A helical face that mixes exposed hydrocarbon with charged side chains sets an antibody an awkward problem: it has to cover the greasy parts without leaving the polar groups among them stranded. That is the situation on this DUF4177 domain-containing protein from Rhodobacterales, where the site spans a helix and its neighbouring strands and loops. All the structures and outcomes described here come from computation, and none has been measured in an experiment.

The target, which may be one domain of the full protein, is: MSTWEYKVVPAPKKGTKVRGIKGPEERFAHTLETLMNEMGIIGWEFQRVEILPSLERSGLTGTTTEWRNILVFRRPRTEKN

The starting antibody Fv is: VH: QVQLQQSDAELVKPGASVKISCKASGYGLTYYAIHWVKQKPEQGLEWIGYIMAVIDEIKYNEKFKGKATLTADKSSSTAYMQLNSLTSEDSAVYFCKMGLRSYWGQGTTLTVSS VL: DIVMTQSQKFMSTSLGNRVSVTCKASQNVGNRVAWFQQKPGQSPKTLIYSASTRNSGVPDRFTGSGSGTDFTLTINNVQSEDLAEYFCQQYYGETTTFGGGTKLEIK

Folding the sequences together gives this model.
């Protein structure tokens, strides 16, 4: 019986400098591609991007909503008999 | 150009521990799985495990659980492998490896000698 | 664990010939196979990933083929610098494993 495990990863905020890749848009795309391919190598399947609200403390008594960009991955659980 | 630079060769006595480093230059290691591989002379490659820092995931080959401990320092772009309770069976060249398209470190020779 | 078997430990050939190195997985691994070259005294070098995708800088005389359980690295027009040991690797399962290696000798 297969079940799923999930991994939630904060989205990268900026691209990593890479030789031969110019511009912030291209670097950012390369960073995301790297993360997705490396996750795939170790068995994680990309599912979707989400933007979810997170209530965070603001000052001593207040709260604020931070919107978090996240990547969701899953893989089959290894069955343990 | 990405390069993985491993620490120098080690000559150690049985029962000791050693910590081998693998430093990535050119790129950070945050988004890569860093694998460790053992090779004894005239033998094949044996996978020890990986660490993927961005997801705080460490996976070991069952054979090396308790023998090897993998860590990483994102700020210095360095992965580490500690080998404990060394015996002559641990004498080998150890490689770190980054990514699917694979950059390999130069290897670190470990000699365990009484 | 998924066992990767390279049944030929040694192969001998002549310059200009075609040689095929085989690797058999103990279960279906899709196309999640890589091939490495290790020259004497050097660290391994990735030739092929995803069963058939040539890594950057690898001569096109190296080709990978196969899927599922049976995989082949073919070296066309063998050159003297191809003297090396060749390993397959699966990265499908939770753990990765390597074949035992095939040493290529050039007469």
């Amino acid at each position: 019986m297969s079940t799923w495990e999930y991994k939630v990863v904060p989205a990268p905020k900026k691209g990593t400098k890479v030789r031969g890749i110019k511009g912030p848009e291209e670097r950012f795309a390369h960073t995301l591609e790297t993360l997705m391919n490396e996750m795939g190598i170790i068995g994680w399947e990309f599912q979707r991007v989400e933007i979810l609200p997170s209530l965070e403390r603001s000052g001593l008594t207040g709260t604020t909503t931070e919107w978090r960009n996240i990547l969701v991955f899953r893989r089959p659980r290894t069955e343990k008999n | 150009q990405v390069q993985l630079q491993q620490s120098d060769a080690e000559l150690v006595k049985p029962g000791a521990s050693v910590k081998i480093s693998c430093k990535a230059s050119g790129y950070g290691l945050t988004y890569y799985a860093i694998h460790w591989v053992k090779q004894k002379p005239e033998q094949g490659l044996e996978w020890i495990g990986y660490i993927m820092a961005v997801i705080d995931e460490i996976k070991y080959n069952e054979k090396f659980k308790g023998k090897a401990t993998l860590t990483a320092d994102k700020s210095s772009s360095t992965a580490y492998m500690q080998l404990n309770s060394l015996t002559s069976e641990d004498s080998a060249v150890y490689f770190c490896k980054m990514g699917l398209r694979s950059y390999w470190g130069q290897g670190t020779t470990l000699t365990v000698s009484s | 664990d998924i066992v990767m078997t390279q049944s030929q430990k040694f192969m001998s050939t002549s310059l200009g010939n075609r040689v095929s190195v085989t690797c058999k997985a103990s279960q279906n691994v899709g196309n999640r196979v890589a091939w490495f070259q290790q020259k004497p005294g050097q660290s391994p070098k990735t030739l092929i990933y995803s069963a058939s995708t040539r890594n950057s800088g690898v001569p096109d005389r190296f080709t990978g083929s196969g899927s599922g359980t049976d995989f082949t690295l073919t070296i066309n027009n063998v050159q003297s610098e191809d003297l090396a040991e060749y390993f397959c690797q699966q990265y499908y399962g939770e753990t990765t494993t390597f074949g035992g290696g095939t040493k290529l000798e050039i007469k």

Numbering runs sequentially along each chain rather than by an antibody scheme. Antibody residues are labelled heavy or light, and all others belong to the target.

At the outset, heavy Tyr31, Tyr32, Tyr50 and Met52 lie along the target helix between Thr31 and Ile42, and the backbones of heavy Ala33 and Leu100 hydrogen-bond to its Glu38. Heavy Ile55 and Glu57 reach toward the strands, while the light chain meets target Gly40, Ile41 and Thr78. Each mutant is compared with the current lead, initially this design.

Heavy Tyr32Leu + heavy Ile55Met + light Glu94Gln is predicted to bind more weakly. In the lead, heavy Tyr32 rests against target Thr34 and Glu38, heavy Ile55 against Lys7 and Met39, and light Glu94 hydrogen-bonds to Thr78. The mutant cannot be placed reliably on the target, so there are no new contacts to inspect and no way to single out a swap.

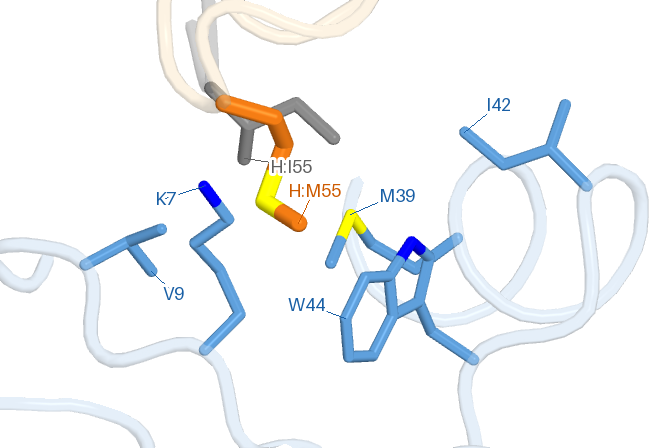
Heavy Ile55Met near target Lys7, Met39 and Trp44, with the old side chain gray, the new one orange and target residues blue, as in all close-ups. Here and below, any dashes link polar atoms that lie close in one sampled model; the discussion ignores those that don't recur across predictions.

Light Glu94Arg is predicted to improve binding. The glutamate's contact with target Thr78 gives way to a salt bridge with Glu5, a hydrogen bond to the Pro76 backbone and packing against Arg75. That brings like charges close together, but arginine's reach and hydrogen-bond donors seem to compensate. Elsewhere, heavy Ile55 gains target Trp44 and light Tyr91 loses Ile41. This mutant becomes the current lead.

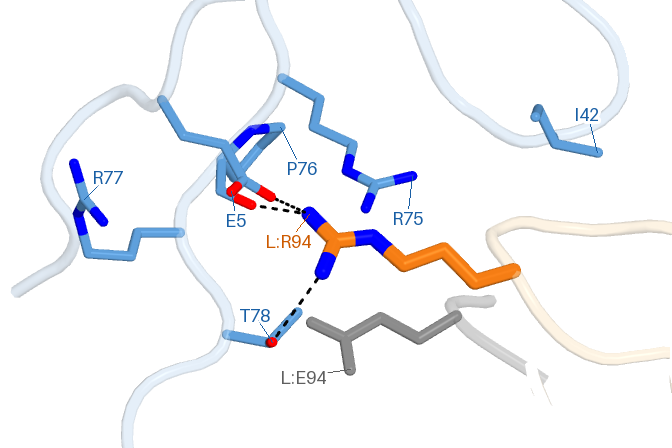
Light Glu94Arg among target Glu5, Arg75, Pro76 and Thr78.

With heavy Ala33Tyr + light Arg94Asp, predicted binding is essentially unchanged, although the pose shifts. Heavy Tyr33 gives up the backbone hydrogen bond to target Glu38, bonding to Lys7 and leaning on Ile42 instead. Light Asp94 trades the arginine's contacts for a salt bridge with target Arg75. Heavy Tyr50 and Met52 lose some contact with the helix, while heavy Glu57 gains a salt bridge to target Lys7. Gains and losses apparently cancel, and the lead stays.

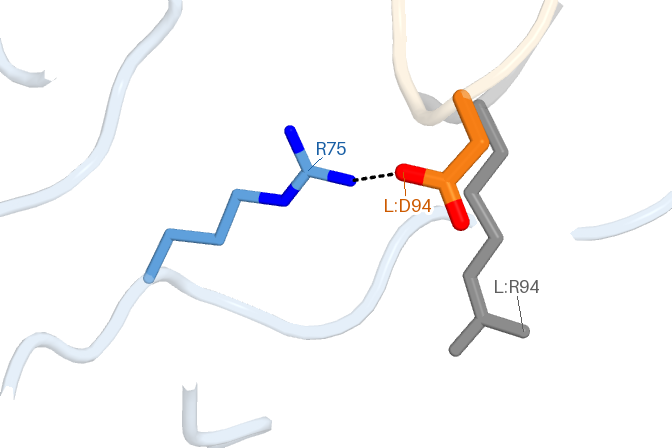
Light Arg94Asp beside target Arg75, with the old binder laid onto the new pose.

The predicted effect of heavy Tyr31Asn + light Ser52Thr + light Gly93Thr is negative. The ring of heavy Tyr31 spans target Pro12, Thr31 and Leu35, whereas the small, polar asparagine reaches only Leu35. Neither new light-chain threonine makes steady contact, and light Arg32 and Arg94 lose their bonds to target Gly40 and Glu5. The uncovered nonpolar patch is the likeliest cause, though this mutant alone cannot establish it.

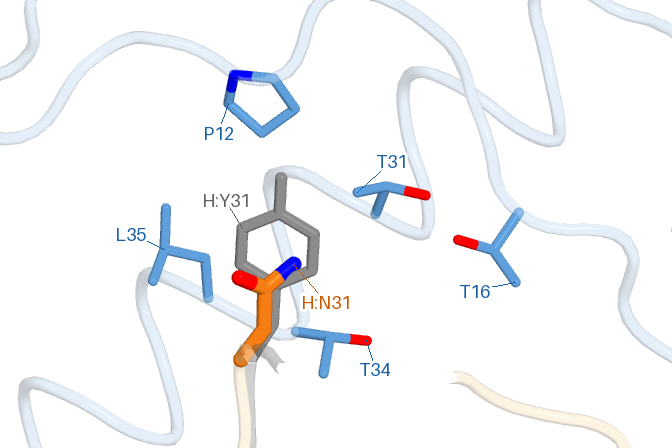
Heavy Tyr31Asn facing target Pro12, Thr31 and Leu35.

Heavy Tyr50Phe + heavy Met52Ser is predicted to be strongly deleterious. In the lead, both residues touch target Ile42, and the methionine also covers Glu38 and Met39. No dependable complex emerges for the mutant. Serine would leave much of that surface bare, which looks more serious than removing a tyrosine hydroxyl, but the swaps are not separated.

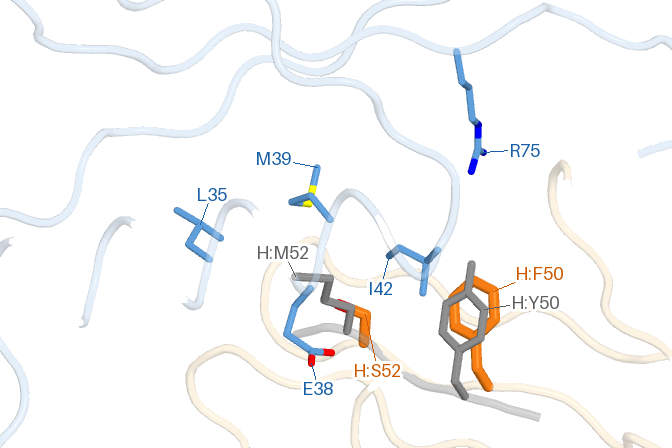
Heavy Met52Ser and Tyr50Phe near target Glu38, Met39 and Ile42.

Heavy Glu57Phe + heavy Leu100Ile is predicted to bind much more weakly. Heavy Glu57 normally hydrogen-bonds to target Trp44 and pairs with Arg75, neither of which phenylalanine's side chain can do. Heavy Leu100 sits against target Ile41, where isoleucine's earlier branching could change the fit. The mutant's placement is uncertain, so both explanations remain inferences.

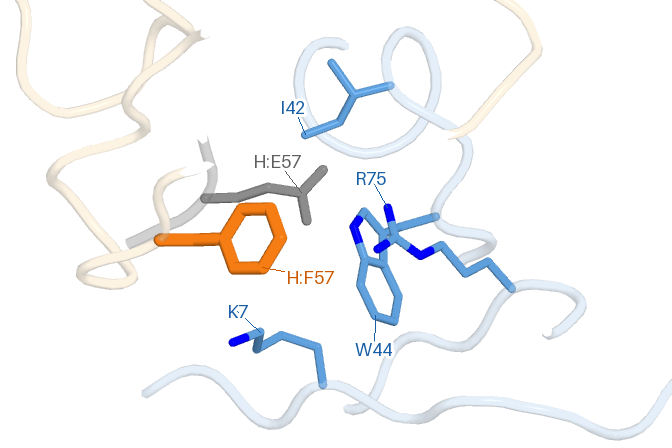
Heavy Glu57Phe beside target Trp44 and Arg75.

For heavy Ala33Leu + heavy Met52Tyr, predicted binding is greatly improved. Heavy Leu33 keeps the backbone hydrogen bond to target Glu38 and adds side-chain contact with Glu38, Ile41 and Ile42. Heavy Tyr52 covers the same residues as the methionine, target Glu38, Met39 and Ile42, with a broad, rigid ring. Together they probably fill the space over the helix more completely. Light Arg94 gains target Ile42 but loses its Glu5 salt bridge, and heavy Tyr32 and light Arg32 lose contacts with Glu38 and Gly40, respectively. Both swaps are carried forward.

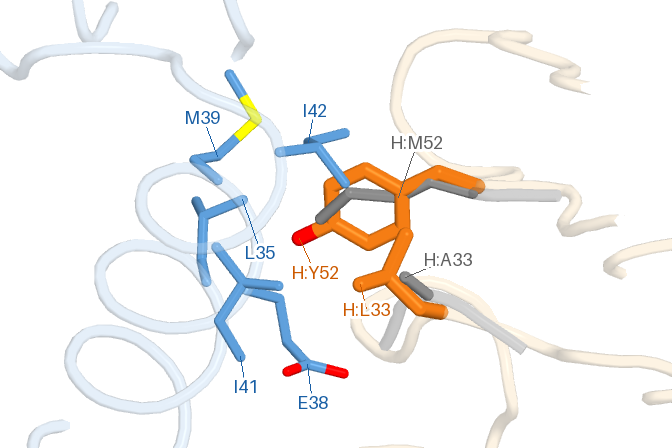
Heavy Met52Tyr and Ala33Leu against target Glu38, Met39, Ile41 and Ile42.

Heavy Gly28Asp + heavy Val54Leu + light Thr96Asn is predicted to be beneficial. Heavy Asp28 touches target Thr16, where glycine made no steady contact. Heavy Leu54 keeps valine's contact with target Leu35 and extends to Val9, plausibly burying more hydrocarbon between helix and strand. Light position 96 stays clear of the target, and the heavy Leu100 backbone bond to Glu38 reappears. The credit cannot be divided, and all three swaps enter the current lead.

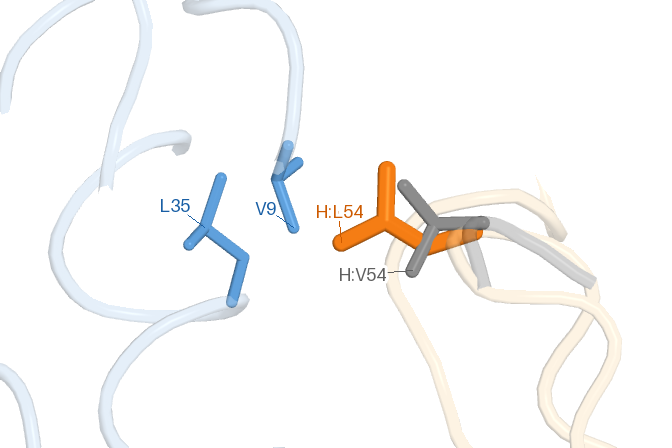
Heavy Val54Leu with target Val9 and Leu35.

Heavy Thr30Ala + light Ser52Thr is predicted to be neutral. Neither position holds the target before or after, and the loss of contact between light Tyr91 and target Ile41 carries no evident cost. The swaps are not kept.

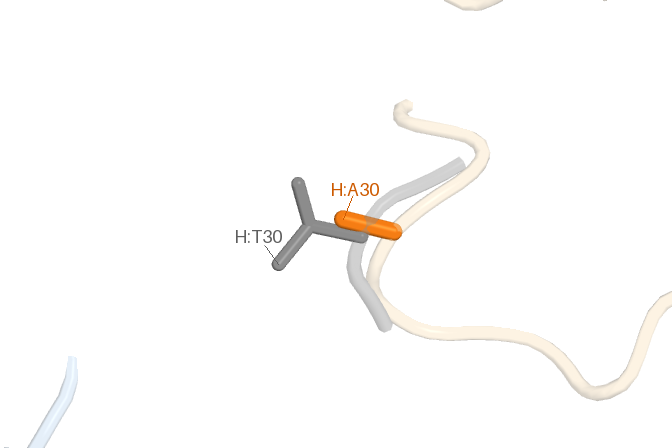
Heavy Thr30Ala, with no target residue close enough to draw.

Predicted binding is also unchanged by heavy Ile34Val + heavy Ser102Gly + light Ser52Thr. None of these residues, old or new, engages the target steadily. The heavy Leu100 backbone bond to target Glu38 disappears, suggesting that it is dispensable here. The lead stands.

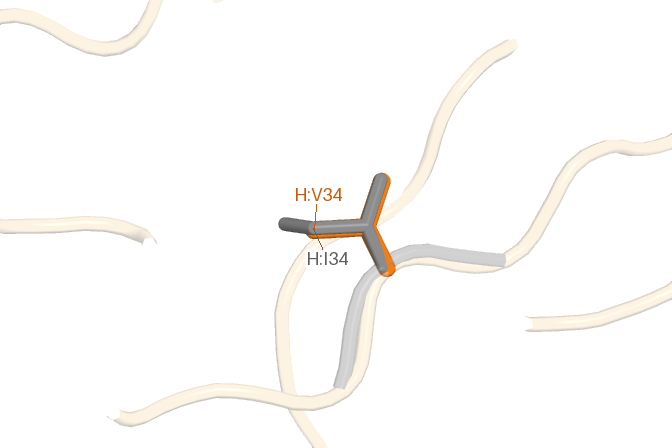
Heavy Ile34Val, with no target residue within drawing range.

Heavy Tyr52Thr is predicted to impair binding. The tyrosine lies across target Glu38 and Met39, but threonine only grazes Ile42. Heavy Leu54 and Tyr32 take up some of the vacated contacts, yet heavy Leu33 loses its packing against Glu38, and heavy Asp28 and Tyr31 let go of Thr16. As a lone swap, this is good evidence that the position needs a side chain large enough to cover the helix.

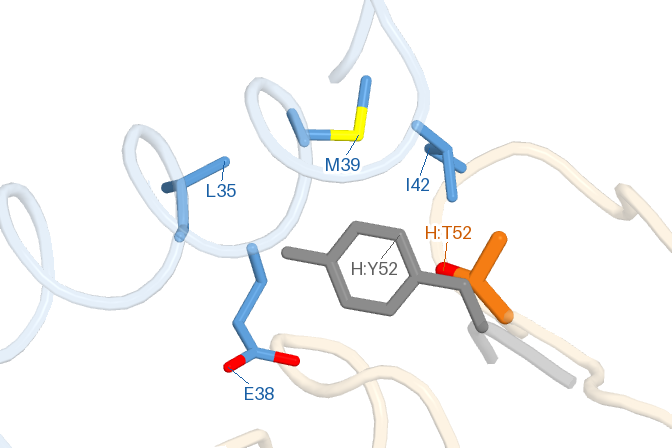
Heavy Tyr52Thr near target Glu38, Met39 and Ile42.

Light Ser52Thr + light Gly93Thr has no appreciable predicted effect and is not adopted. Light Gly93 only brushes target Ile41 and Ile42, and neither threonine finds a steady partner. This same pair accompanied heavy Tyr31Asn earlier, so its neutrality, albeit in a later lead, strengthens the case that losing the tyrosine caused that decline.

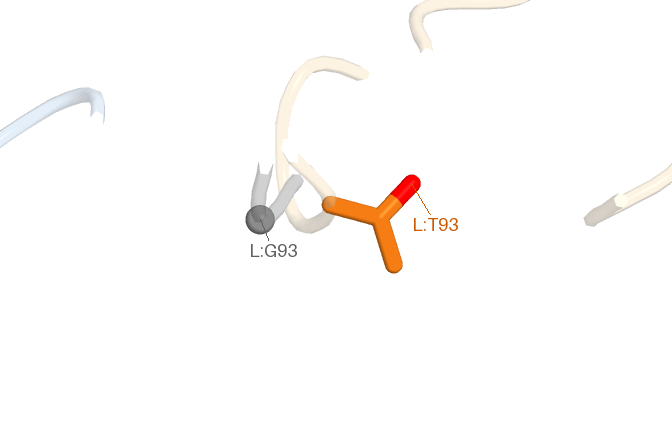
Light Gly93Thr, with no target residue near enough to show.

Heavy Leu54Ile + heavy Ile55Trp + heavy Glu57Trp is predicted to bind more weakly. Heavy Ile54 loses target Val9 and Leu35, which heavy Trp55 now covers along with Pro10, having left Lys7, Met39 and Trp44. Heavy Trp57 settles against target Lys7, Val9 and Met39, forfeiting the glutamate's bonds to Trp44 and Arg75. New backbone hydrogen bonds form with target Lys17 and Arg19, but these and the added aromatic surface apparently fail to replace the original fit.

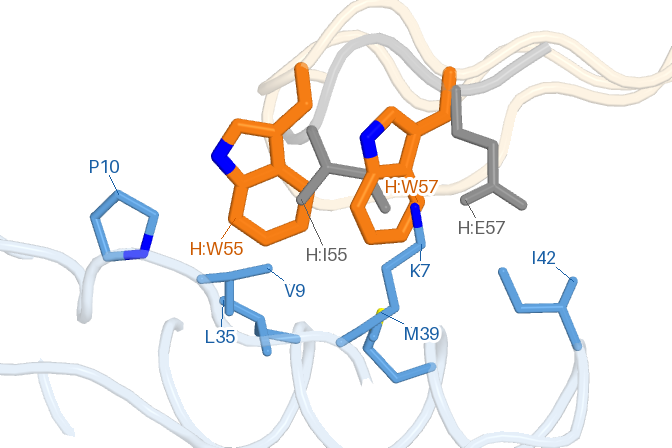
Heavy Ile55Trp and Glu57Trp near target Lys7, Val9, Pro10, Leu35 and Met39, with the old binder laid onto the new pose.

On its own, heavy Thr30Ala leaves predicted binding where it was. Neither side chain makes lasting contact with the target, even though neighbouring heavy Tyr31 does, and the lead keeps its threonine.

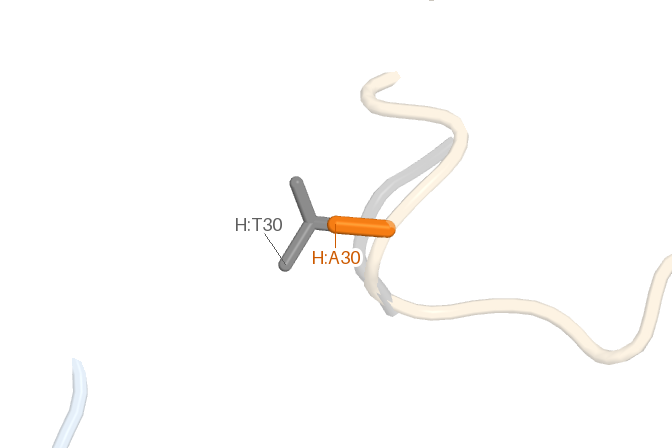
Heavy Thr30Ala, without any target residue close enough to appear.

Light Gly30Asn is predicted to be neutral and is set aside. Like the glycine, the asparagine finds no steady partner. Heavy Leu100 loses its backbone bond to target Glu38 and light Tyr91 its contact with Ile41, changes that this position's contacts do not explain.

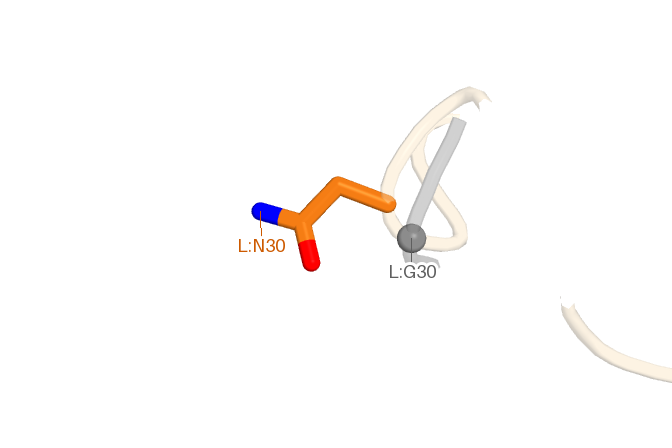
Light Gly30Asn, with no target residue nearby to draw.

Predicted binding is sharply reduced by heavy Tyr32Thr + heavy Ile55Arg. In the lead, heavy Tyr32 covers target Thr34, and heavy Ile55 nestles among Lys7, Met39 and Trp44. The mutant has no trustworthy placement. Arginine would bring positive charge into a largely nonpolar spot beside a lysine, while threonine would remove a ring from the helix, and either could be responsible.

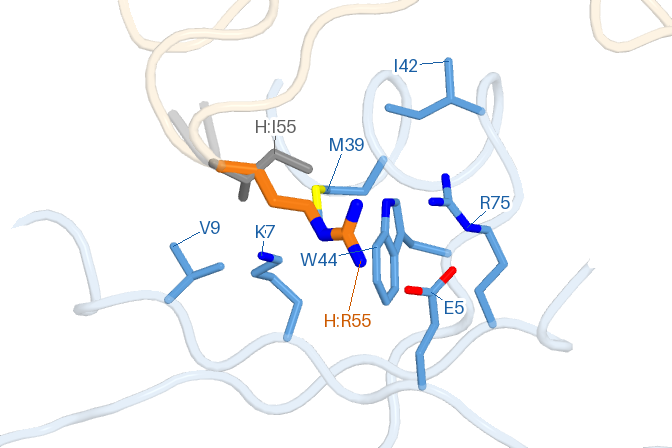
Heavy Ile55Arg near target Lys7, Met39, Trp44 and Arg75, with the mutant laid onto the earlier design's pose.

Heavy Asp56Asn makes no real difference to predicted binding, so the aspartate stays. Although it sits between two contact residues, neither side chain engages the target. The heavy Leu100 backbone bond and light Tyr91 contact drop out again, so both look marginal.

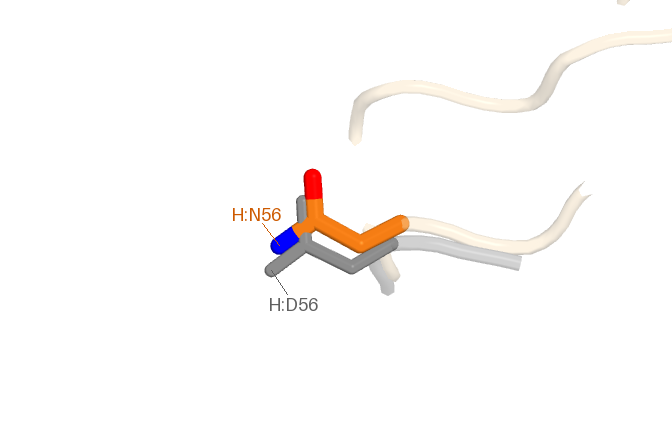
Heavy Asp56Asn, with no target residue in drawing range.

The predicted effect of heavy Leu33Met + heavy Tyr52Ile + light Arg32Ile is strongly negative. The heavy-chain swaps reshape the pair covering target Glu38, Met39, Ile41 and Ile42, and the light-chain swap removes the arginine that hydrogen-bonds to the Gly40 and Ile41 backbone. With no reliable complex, blame cannot be assigned, but hydrophobicity alone seems insufficient here.

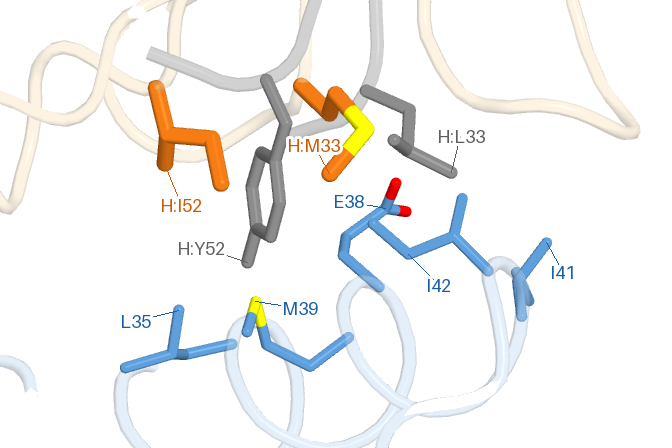
Heavy Leu33Met and Tyr52Ile around target Glu38, Met39, Ile41 and Ile42.

The best design overall carries heavy Gly28Asp + heavy Ala33Leu + heavy Met52Tyr + heavy Val54Leu + light Glu94Arg + light Thr96Asn. Its interface is modelled with confidence, and it is predicted to bind much more tightly than the starting antibody.

Its sequence is: VH: QVQLQQSDAELVKPGASVKISCKASGYDLTYYLIHWVKQKPEQGLEWIGYIYALIDEIKYNEKFKGKATLTADKSSSTAYMQLNSLTSEDSAVYFCKMGLRSYWGQGTTLTVSS VL: DIVMTQSQKFMSTSLGNRVSVTCKASQNVGNRVAWFQQKPGQSPKTLIYSASTRNSGVPDRFTGSGSGTDFTLTINNVQSEDLAEYFCQQYYGRTNTFGGGTKLEIK

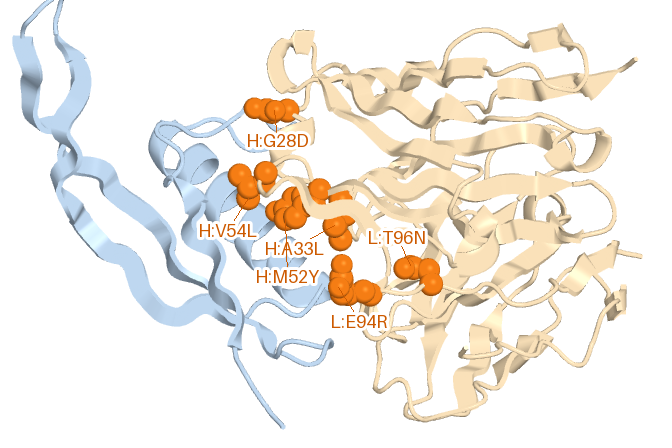
The whole final complex, with the target pale blue, the binder pale orange and side chains that differ from the start as orange spheres.

Above all, the predictions favor close coverage of the target helix from Thr31 to Ile42. That means leucine at heavy 33, with its backbone bonded to target Glu38, a large ring at heavy 52 over Glu38 and Met39, and tyrosine at heavy 31 across Pro12, Thr31 and Leu35. Toward the strands, they favor medium aliphatic side chains at heavy 54 and 55 and a glutamate at heavy 57 for target Trp44 and Arg75, though this evidence comes from combined swaps. Arginine is preferred to glutamate at light 94, but aspartate is tolerated in a shifted pose, so positive charge is not a strict requirement.

Heavy Tyr32, Tyr50 and Leu100 and light Arg32 are prudent to keep, since each is changed only in combinations predicted to bind more weakly. The predictions argue against small polar residues at heavy 31 and 52 and against crowding heavy 55 and 57 with aromatics, and they offer little reward for conservative swaps at positions that never reach the target.